# A nanobody interface on an alphaproteobacterial cAMP-binding domain

## The starting design

The target was a protein from Alphaproteobacteria, annotated as a cAMP-binding domain of CRP or a regulatory subunit of cAMP-dependent protein kinases. The binder was a nanobody (VHH), numbered here sequentially along its chain rather than by an antibody scheme. All structures and binding effects are computational estimates and would have to be confirmed by experiment.

Target sequence: MPESLFRNRVLKSLSPEDFALLRPSLHRVELDIKAQLEIAHQPIRNGYFPERGIASVVATMTGGRQCEVGIIGYDGMTGIALILGQDSSSNETYIQVAGNGWRLPVEIIRPAVAESPSLRTSVLDYAHAFLVQSSRTALVNGHSKIEERLARWLLMIHDRSDGDKIYLTHEFLATMLGARRPGVTTALQMLEYRGLVRAKRGEVTIIDRVGLMELTHGAYGEEEQRYFGLATAA

Starting nanobody sequence: EVKLVESGGGLVQPGGSLRLSCAASGSSFILDVMGWYRQTPGKQRDLVADITIGGNPLYGDSVKGRFTISRDNTKNTVYLQMNSLKPEDTAVYYCYGARKGLGLYWGQGTQVTVSS

Predicted structure:
């Protein structure tokens, strides 16, 4: 079976005509850890389409407290605010897991979306999926325990990863979950004690994905599973 | 009106080589992208390789390292050098070209058959 030209779901879904609109300006790029793809309240210059790696979308309160409001991997694209008619985002977007992908200038994206109804539908479908992800994150942040939120976060990263290893620090997790570091450390130790993960410095390995899903008590549920086709893929 | 004319297809043994070419005629402009799709019976066309007017190539994973695409902008012509051919490379190869604002152009196709 021949391999697809793109792993990225948005690019993979394009018709030849929509691909031709974008191809002259489509450039392969490295996505280095901590690279800033969108800076809060500044003009967005490019959209990025990860092939490997993960970007974090982070909201910041006045006073500097932060929370991750969503993640973007091979399932999607950055530049969602551009698709929704804005020039900038109130959130920042940066690479949390290094990888590679594709970059397009805003000067190509905006006219192409305006000219092609099918391209517009493809990118708006992803914008809606991101809204659903962020809405679910808000629900979970308000109602789930720290260990359930951590389990959901690990599952979402795992969905967008090539293997079972996830590279992270406890400080980073605390920031992403909007929690104190000791609470995150305790929650991670509990997951390891239950045999769901193996933790070592800077790395967590998923051991029992099904058990991890069950631990979330629905924080990672059918919506998240259907999005990646996990219930129908065997 | 743009016309794409392919040449160079044929029958080869596994491990062999072929060179495809495709010339664009009937226009005063150079195409922004030229390249090749291929199609086996009952399947959709898959992108094999293309190259931009600036010389930026793109290869499908199954052909990377074996196929080389190049173009001559003065002749509005694209070339595909196919080395180390395998039976799974058997397909109809369609030249394509694109111009921003004008859409997509297709050739008539040329058969490539890799058989022992």
């Amino acid at each position: 079976m021949p391999e697809s030209l793109f792993r990225n779901r948005v690019l993979k879904s394009l018709s030849p005509e929509d691909f031709a609109l974008l191809r002259p300006s489509l450039h392969r790029v490295e996505l280095d850890i901590k690279a800033q793809l969108e800076i809060a309240h500044q003009p967005i210059r490019n959209g990025y389409f990860p092939e490997r790696g993960i970007a974090s979308v982070v909201a910041t309160m006045t006073g500097g407290r932060q929370c991750e409001v969503g993640i973007i991997g091979y399932d999607g694209m950055t530049g969602i605010a551009l698709i929704l008619g804005q020039d900038s985002s109130s959130n920042e977007t940066y690479i949390q897991v290094a990888g590679n992908g594709w970059r397009l200038p805003v000067e190509i994206i905006r006219p192409a979306v305006a000219e092609s109804p099918s391209l517009r539908t493809s990118v708006l479908d992803y914008a809606h999926a991101f809204l659903v992800q962020s809405s679910r994150t808000a629900l979970v942040n308000g109602h789930s325990k720290i260990e359930e939120r951590l389990a959901r976060w690990l599952l979402m990263i795992h969905d967008r990863s090539d293997g079972d290893k996830i590279y992270l620090t406890h400080e980073f997790l605390a920031t992403m979950l909007g929690a104190r570091r000791p609470g995150v450390t305790t929650a991670l130790q509990m997951l390891e004690y239950r045999g769901l993960v193996r933790a070592k410095r800077g790395e967590v390995t998923i051991i029992d994905r099904v058990g991890l899903m069950e631990l979330t008590h629905g924080a990672y549920g059918e919506e998240e599973q259907r999005y990646f086709g996990l219930a129908t893929a065997a | 009106e743009v016309k794409l004319v392919e040449s160079g297809g044929g029958l080869v043994q596994p491990g062999g080589s072929l060179r495809l070419s495709c010339a664009a005629s009937g226009s005063s402009f150079i195409l922004d992208v030229m390249g090749w799709y291929r199609q086996t019976p009952g399947k959709q066309r898959d992108l094999v390789a293309d190259i931009t007017i600036g010389g930026n190539p793109l290869y499908g994973d199954s052909v990377k390292g074996r196929f080389t695409i190049s173009r001559d902008n003065t002749k509005n012509t694209v070339y595909l050098q196919m080395n180390s051919l395998k039976p799974e490379d058997t397909a109809v190869y369609y030249c394509y070209g694109a111009r921003k604002g004008l859409g997509l152009y297709w050739g008539q196709g040329t058969q490539v058959t890799v058989s022992s």

The nanobody sat against a helical stretch near the target's N-terminus. Its V33, in CDR1, rested on target R23 and P24. In CDR2, D50 formed a salt bridge with R23, N56 made a backbone hydrogen bond to the same arginine, and L58 lay against target L5, R23 and W102. From CDR3, L104 covered target P16, E17 and A20.

The framework also took part. Nanobody Y37 and W106 met target P16, L47 contacted target L5 and F19, and D61 lay against the like-charged target E3. Each mutant was built from, and compared with, the best design up to that point, called the working design.

## CDR1 and the far end of CDR2

The CDR1 mutation V33I was predicted to weaken binding. Valine had fitted against target R23 and P24, whereas the isoleucine mutant could not be placed on the target with confidence. Isoleucine keeps the branched, nonpolar character of valine but adds a carbon, so there may have been too little room for it. V33 was retained.

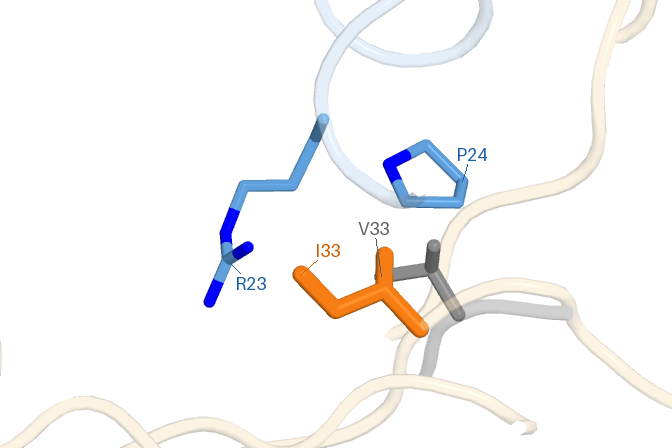
The V33I site with target R23 and P24, showing the old side chain in gray, the new one in orange and the target's residues in blue. The close-ups each come from a single predicted structure, whose polar contacts are dashed; a bond that most other predictions lack is treated as absent in the text.

With L58K in CDR2, the nanobody was predicted to bind more weakly. Leucine had occupied a largely nonpolar patch formed by target L5, W102 and the side chain of R23, and no dependable arrangement of the complex emerged with lysine. Lysine probably filled this patch less well, and it would also bring a positive charge close to the arginine. The mutation was dropped.

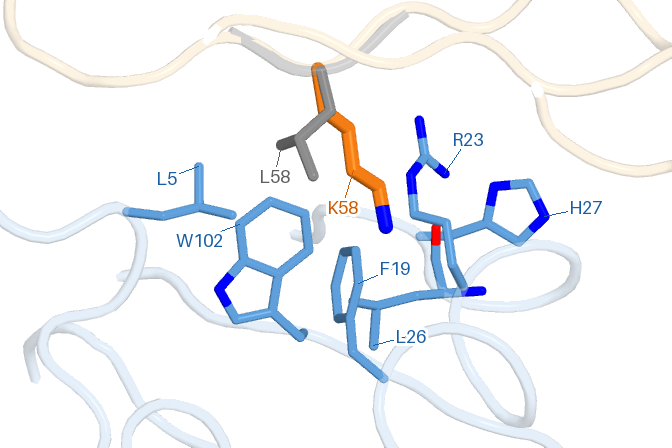
L58K, overlaid on the earlier design's pose, with target L5, F19, R23 and W102 among the residues drawn.

At the next position, Y59L was predicted to strengthen binding. Both the tyrosine and the leucine that replaced it only grazed target L5, so the contacts did not explain the gain. An indirect effect on how CDR2 sat was possible but not shown. Y59L entered the working design.

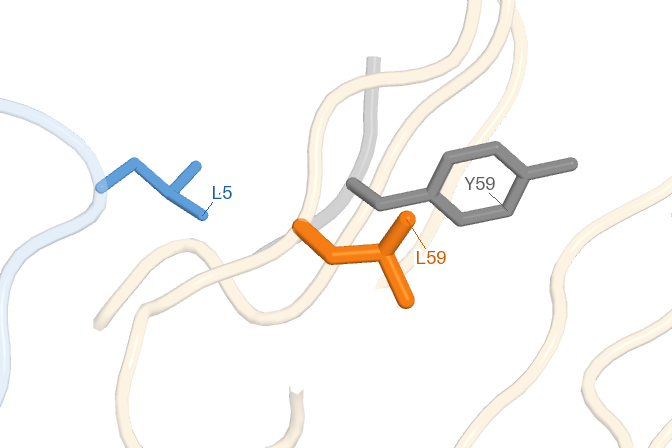
The Y59L site in CDR2 beside target L5.

V33I, now made on the L59 background, was predicted to weaken binding. As before, the packing of valine on target R23 and P24 gave way to an uncertain placement of the nanobody. The change in CDR2 had apparently done nothing to accommodate a larger residue in CDR1, and valine stayed.

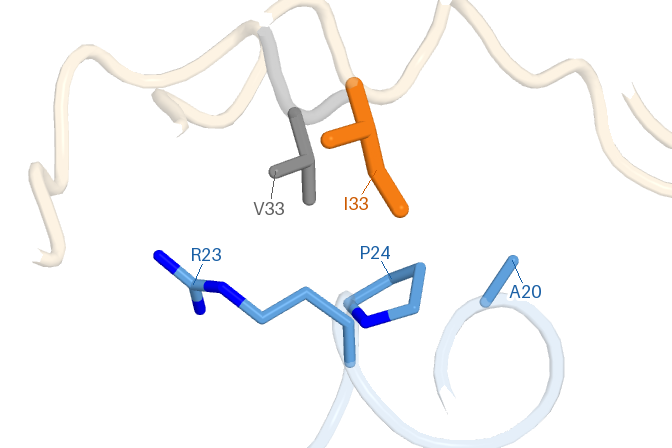
V33I with target A20, R23 and P24.

The L58V mutant was predicted to bind much more weakly. Where leucine had reached target L5, R23 and W102, valine left the complex without a well-defined geometry. Valine is nonpolar, but it is shorter and branches closer to the backbone. Together with L58K, this suggested that the patch needed leucine's reach and shape as well as its hydrophobicity, and L58 was kept.

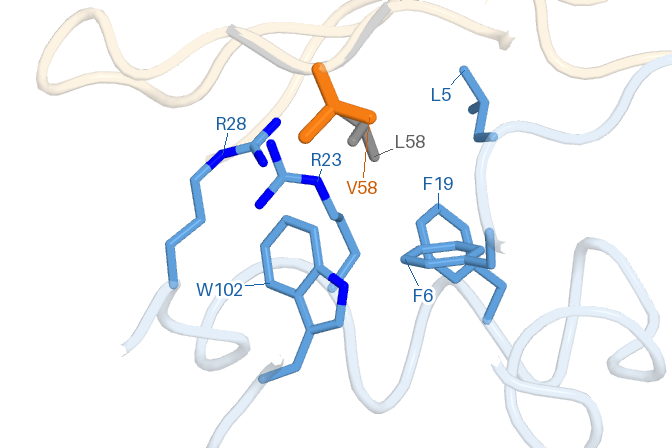
L58V, superimposed on the earlier design's pose, with target L5, R23, W102 and neighbouring residues.

## The floor beneath target R23

D50V, at the start of CDR2, was predicted to weaken binding greatly. The aspartate had both lain against target R23 and paired with its positive charge. Valine is of roughly similar size but cannot form a salt bridge, and the mutant had no reliable docking position. Loss of the arginine's partner was a likely cause, and the working design was unchanged.

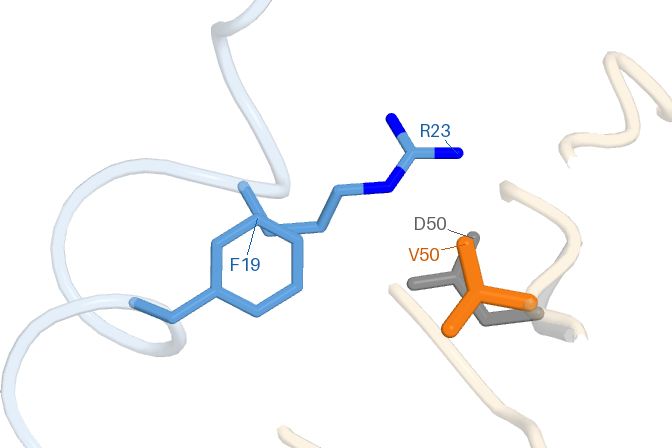
D50V, mapped onto the earlier design's pose, next to target F19 and R23.

The D50E mutant was also predicted to bind far more weakly. Glutamate preserved the negative charge that aspartate had offered to target R23, yet the model no longer settled on a trustworthy complex. Charge alone was therefore not enough. The extra methylene may have carried the carboxylate beyond the spot where it could pair with the arginine, and D50 was kept.

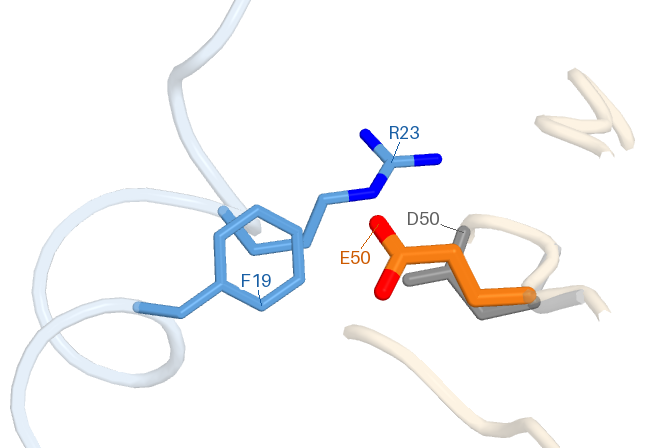
Target F19 and R23 with D50E, overlaid on the earlier design's pose.

Y96L, at the base of CDR3, was predicted to weaken binding substantially. The tyrosine had made only marginal contact with target F19 and R23, but with leucine the nanobody's position became uncertain. Such light contacts did not account for so large an effect. The ring may have supported CDR3 or nearby interface side chains, and it was left in place.

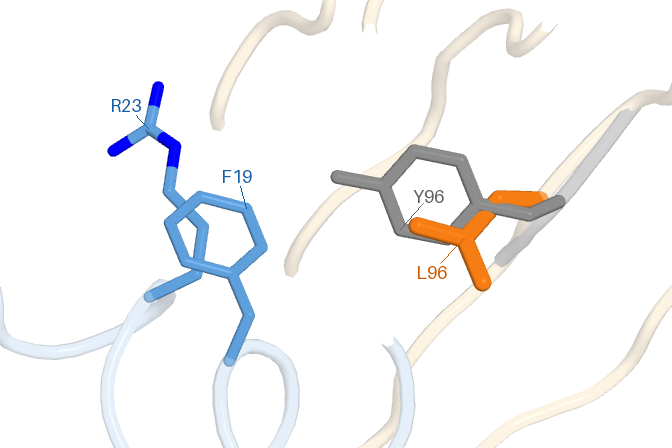
Y96L, superimposed on the earlier design's pose, near target F19 and R23.

## The side chains surrounding target R23

The CDR2 mutation P57I was predicted to strengthen binding. Isoleucine, like proline before it, scarcely reached target R23, but the neighbouring nanobody N56 gained a hydrogen bond to that arginine in addition to its backbone one. Proline restricts backbone geometry, so replacing it may have let the loop present N56 more favorably. P57I joined Y59L in the working design.

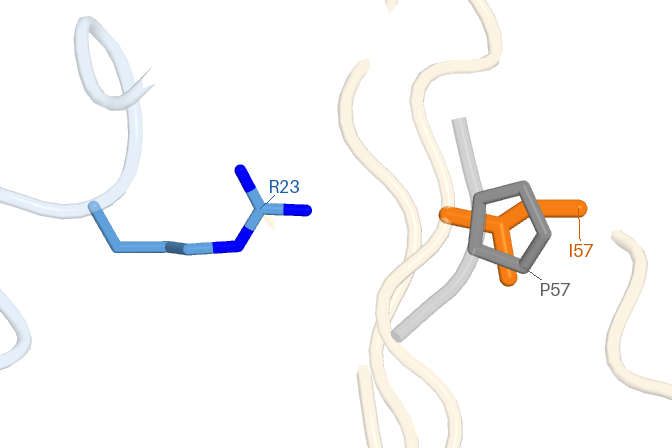
The P57I site in CDR2 with target R23.

On this background, V33A was predicted to leave binding about the same. Valine had packed against target R23 and P24, while the smaller alanine only brushed R23. Elsewhere, nanobody K100 in CDR3 picked up a contact with target I108, which may have offset the loss. With no clear advantage for alanine, the working design kept valine.

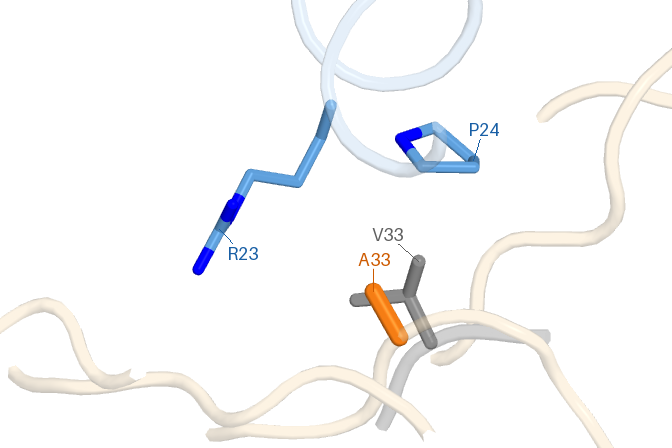
The V33A site facing target R23 and P24.

With D50Y, the nanobody was predicted to bind much more weakly. The salt bridge from aspartate to target R23 was no longer possible, and no convincing bound orientation was found. Tyrosine can sometimes stack against an arginine, but here its large, neutral ring seemed a poor substitute for a compact carboxylate. It was not carried forward.

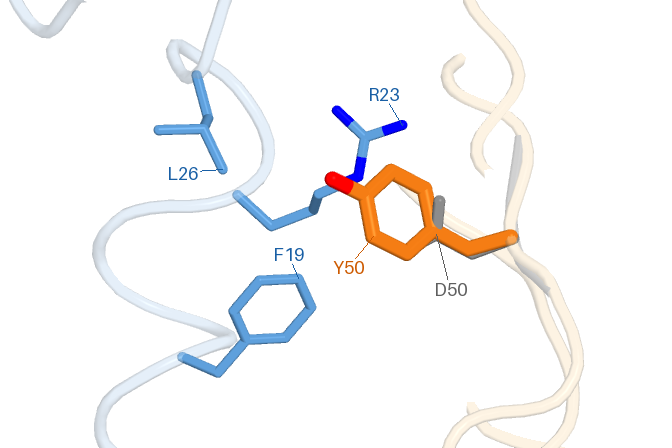
D50Y, mapped onto the earlier design's pose, with target F19, R23 and L26.

D50I was likewise predicted to weaken binding severely. Isoleucine offered only a nonpolar surface where aspartate had paired with target R23, and the binding mode was again unresolved. The valine, glutamate, tyrosine and isoleucine mutants together suggested that position 50 needed both a negative charge and a short side chain. Aspartate remained.

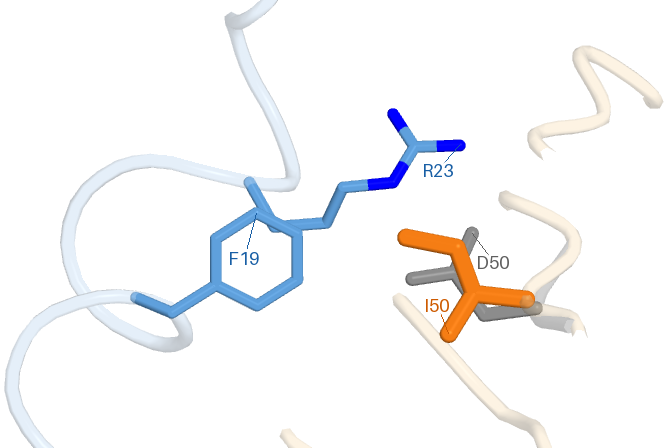
D50I, overlaid on the earlier design's pose, beside target F19 and R23.

The N56D mutant, in CDR2, was predicted to bind more tightly. Asparagine had been hydrogen-bonded to target R23. Aspartate kept the backbone hydrogen bond, formed salt bridges with both R23 and R28, and lay against R28, which belongs to a target strand. Nearby, nanobody I57 gained a backbone hydrogen bond to R28, and L58 came into contact with target F6.

Because aspartate has nearly the shape of asparagine, the mutation probably added a complementary charge between the target's arginines at little steric cost. N56D was added to the working design.

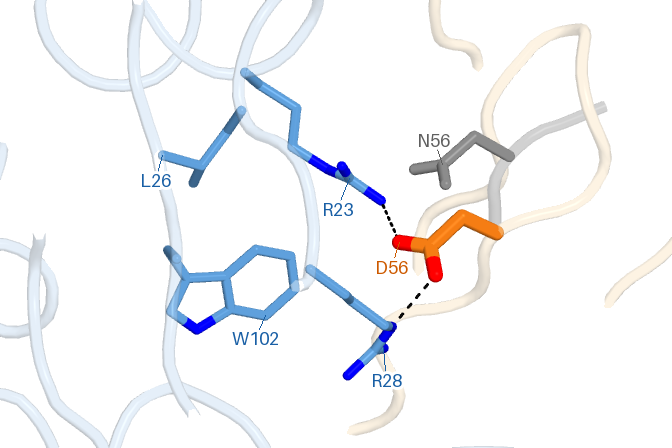
N56D with target R23, L26, R28 and W102.

## The rim around target P24

K100Y, in CDR3, was predicted to weaken binding markedly. In the working design the lysine lay against target P24, whereas the tyrosine packed on target I108 instead. Across the interface, nanobody L58 lost its contact with target F6. The rigid ring may have shifted the whole nanobody slightly, at a cost that the new nonpolar contact did not repay. K100 was retained.

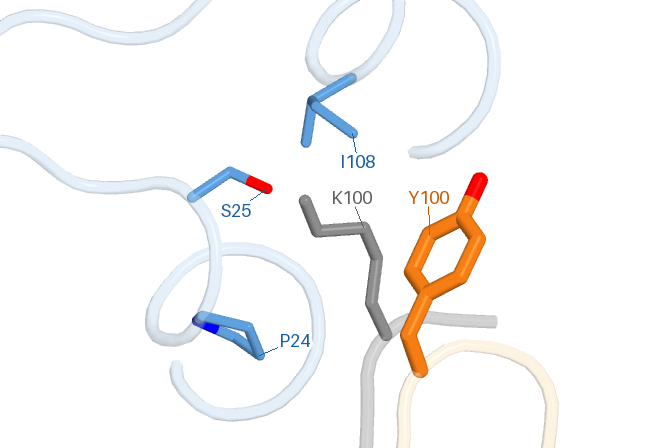
The K100Y site with target P24, S25 and I108.

V33A, made this time with D56 present, was predicted to weaken binding. Alanine kept the contact with target P24 but lost the one valine had made with R23. Nanobody D46, Y96 and A98 gained contacts with target P2, A20 and P24, respectively, while L104 came away from target P16.

The smaller residue seemed to let the nanobody settle differently, without net benefit. Since the same mutation had been roughly neutral earlier, its cost appeared to depend on the surrounding sequence. Valine was kept.

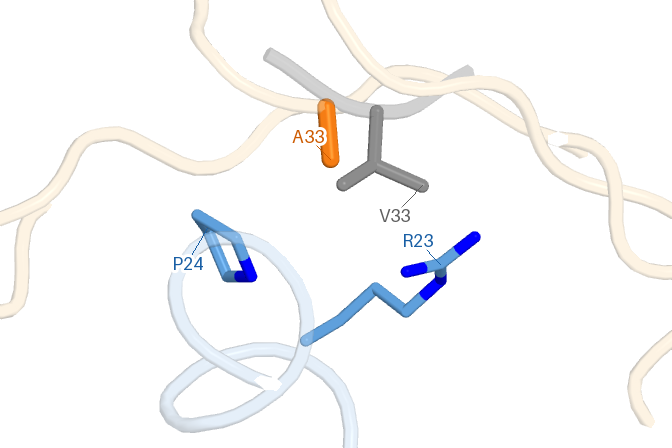
V33A in CDR1 with target R23 and P24.

## The complete interface

The best design overall carried N56D, P57I and Y59L, all in CDR2. It was predicted to bind far more tightly than the starting nanobody, and its interface was modelled with confidence.

Final nanobody sequence: EVKLVESGGGLVQPGGSLRLSCAASGSSFILDVMGWYRQTPGKQRDLVADITIGGDILLGDSVKGRFTISRDNTKNTVYLQMNSLKPEDTAVYYCYGARKGLGLYWGQGTQVTVSS

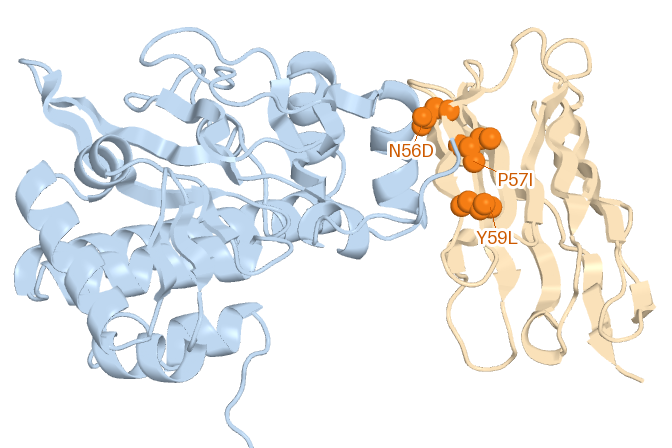
The whole final complex, with the target in pale blue, the nanobody in pale orange and the side chains that differ from the start as orange spheres.

## What the target wants from a binder

The predictions favored short acidic side chains around target R23, the centre of this site. Nanobody D50 paired with it, and D56 engaged both R23 and R28. They also favored isoleucine over proline at position 57, where the final design made a backbone hydrogen bond to R28, and leucine over tyrosine at 59, for reasons the contacts left unclear.

Around these charges, the models favored closely fitted packing: leucine at nanobody position 58 against target F6, R23 and W102, valine at 33 against R23 and P24, and lysine at 100 along P24. Nanobody L47 covered target L5 and F19, while Y37, L104 and W106 gathered around target P16, although these positions were not varied.

The predictions argued against lengthening or neutralizing D50, shortening or charging L58, enlarging V33, and placing tyrosine at 100 or leucine at 96. Alanine at 33 was neutral at best. Even conservative replacements of the main contact residues were computed to weaken binding, so side-chain length and shape appeared to matter here alongside chemical class.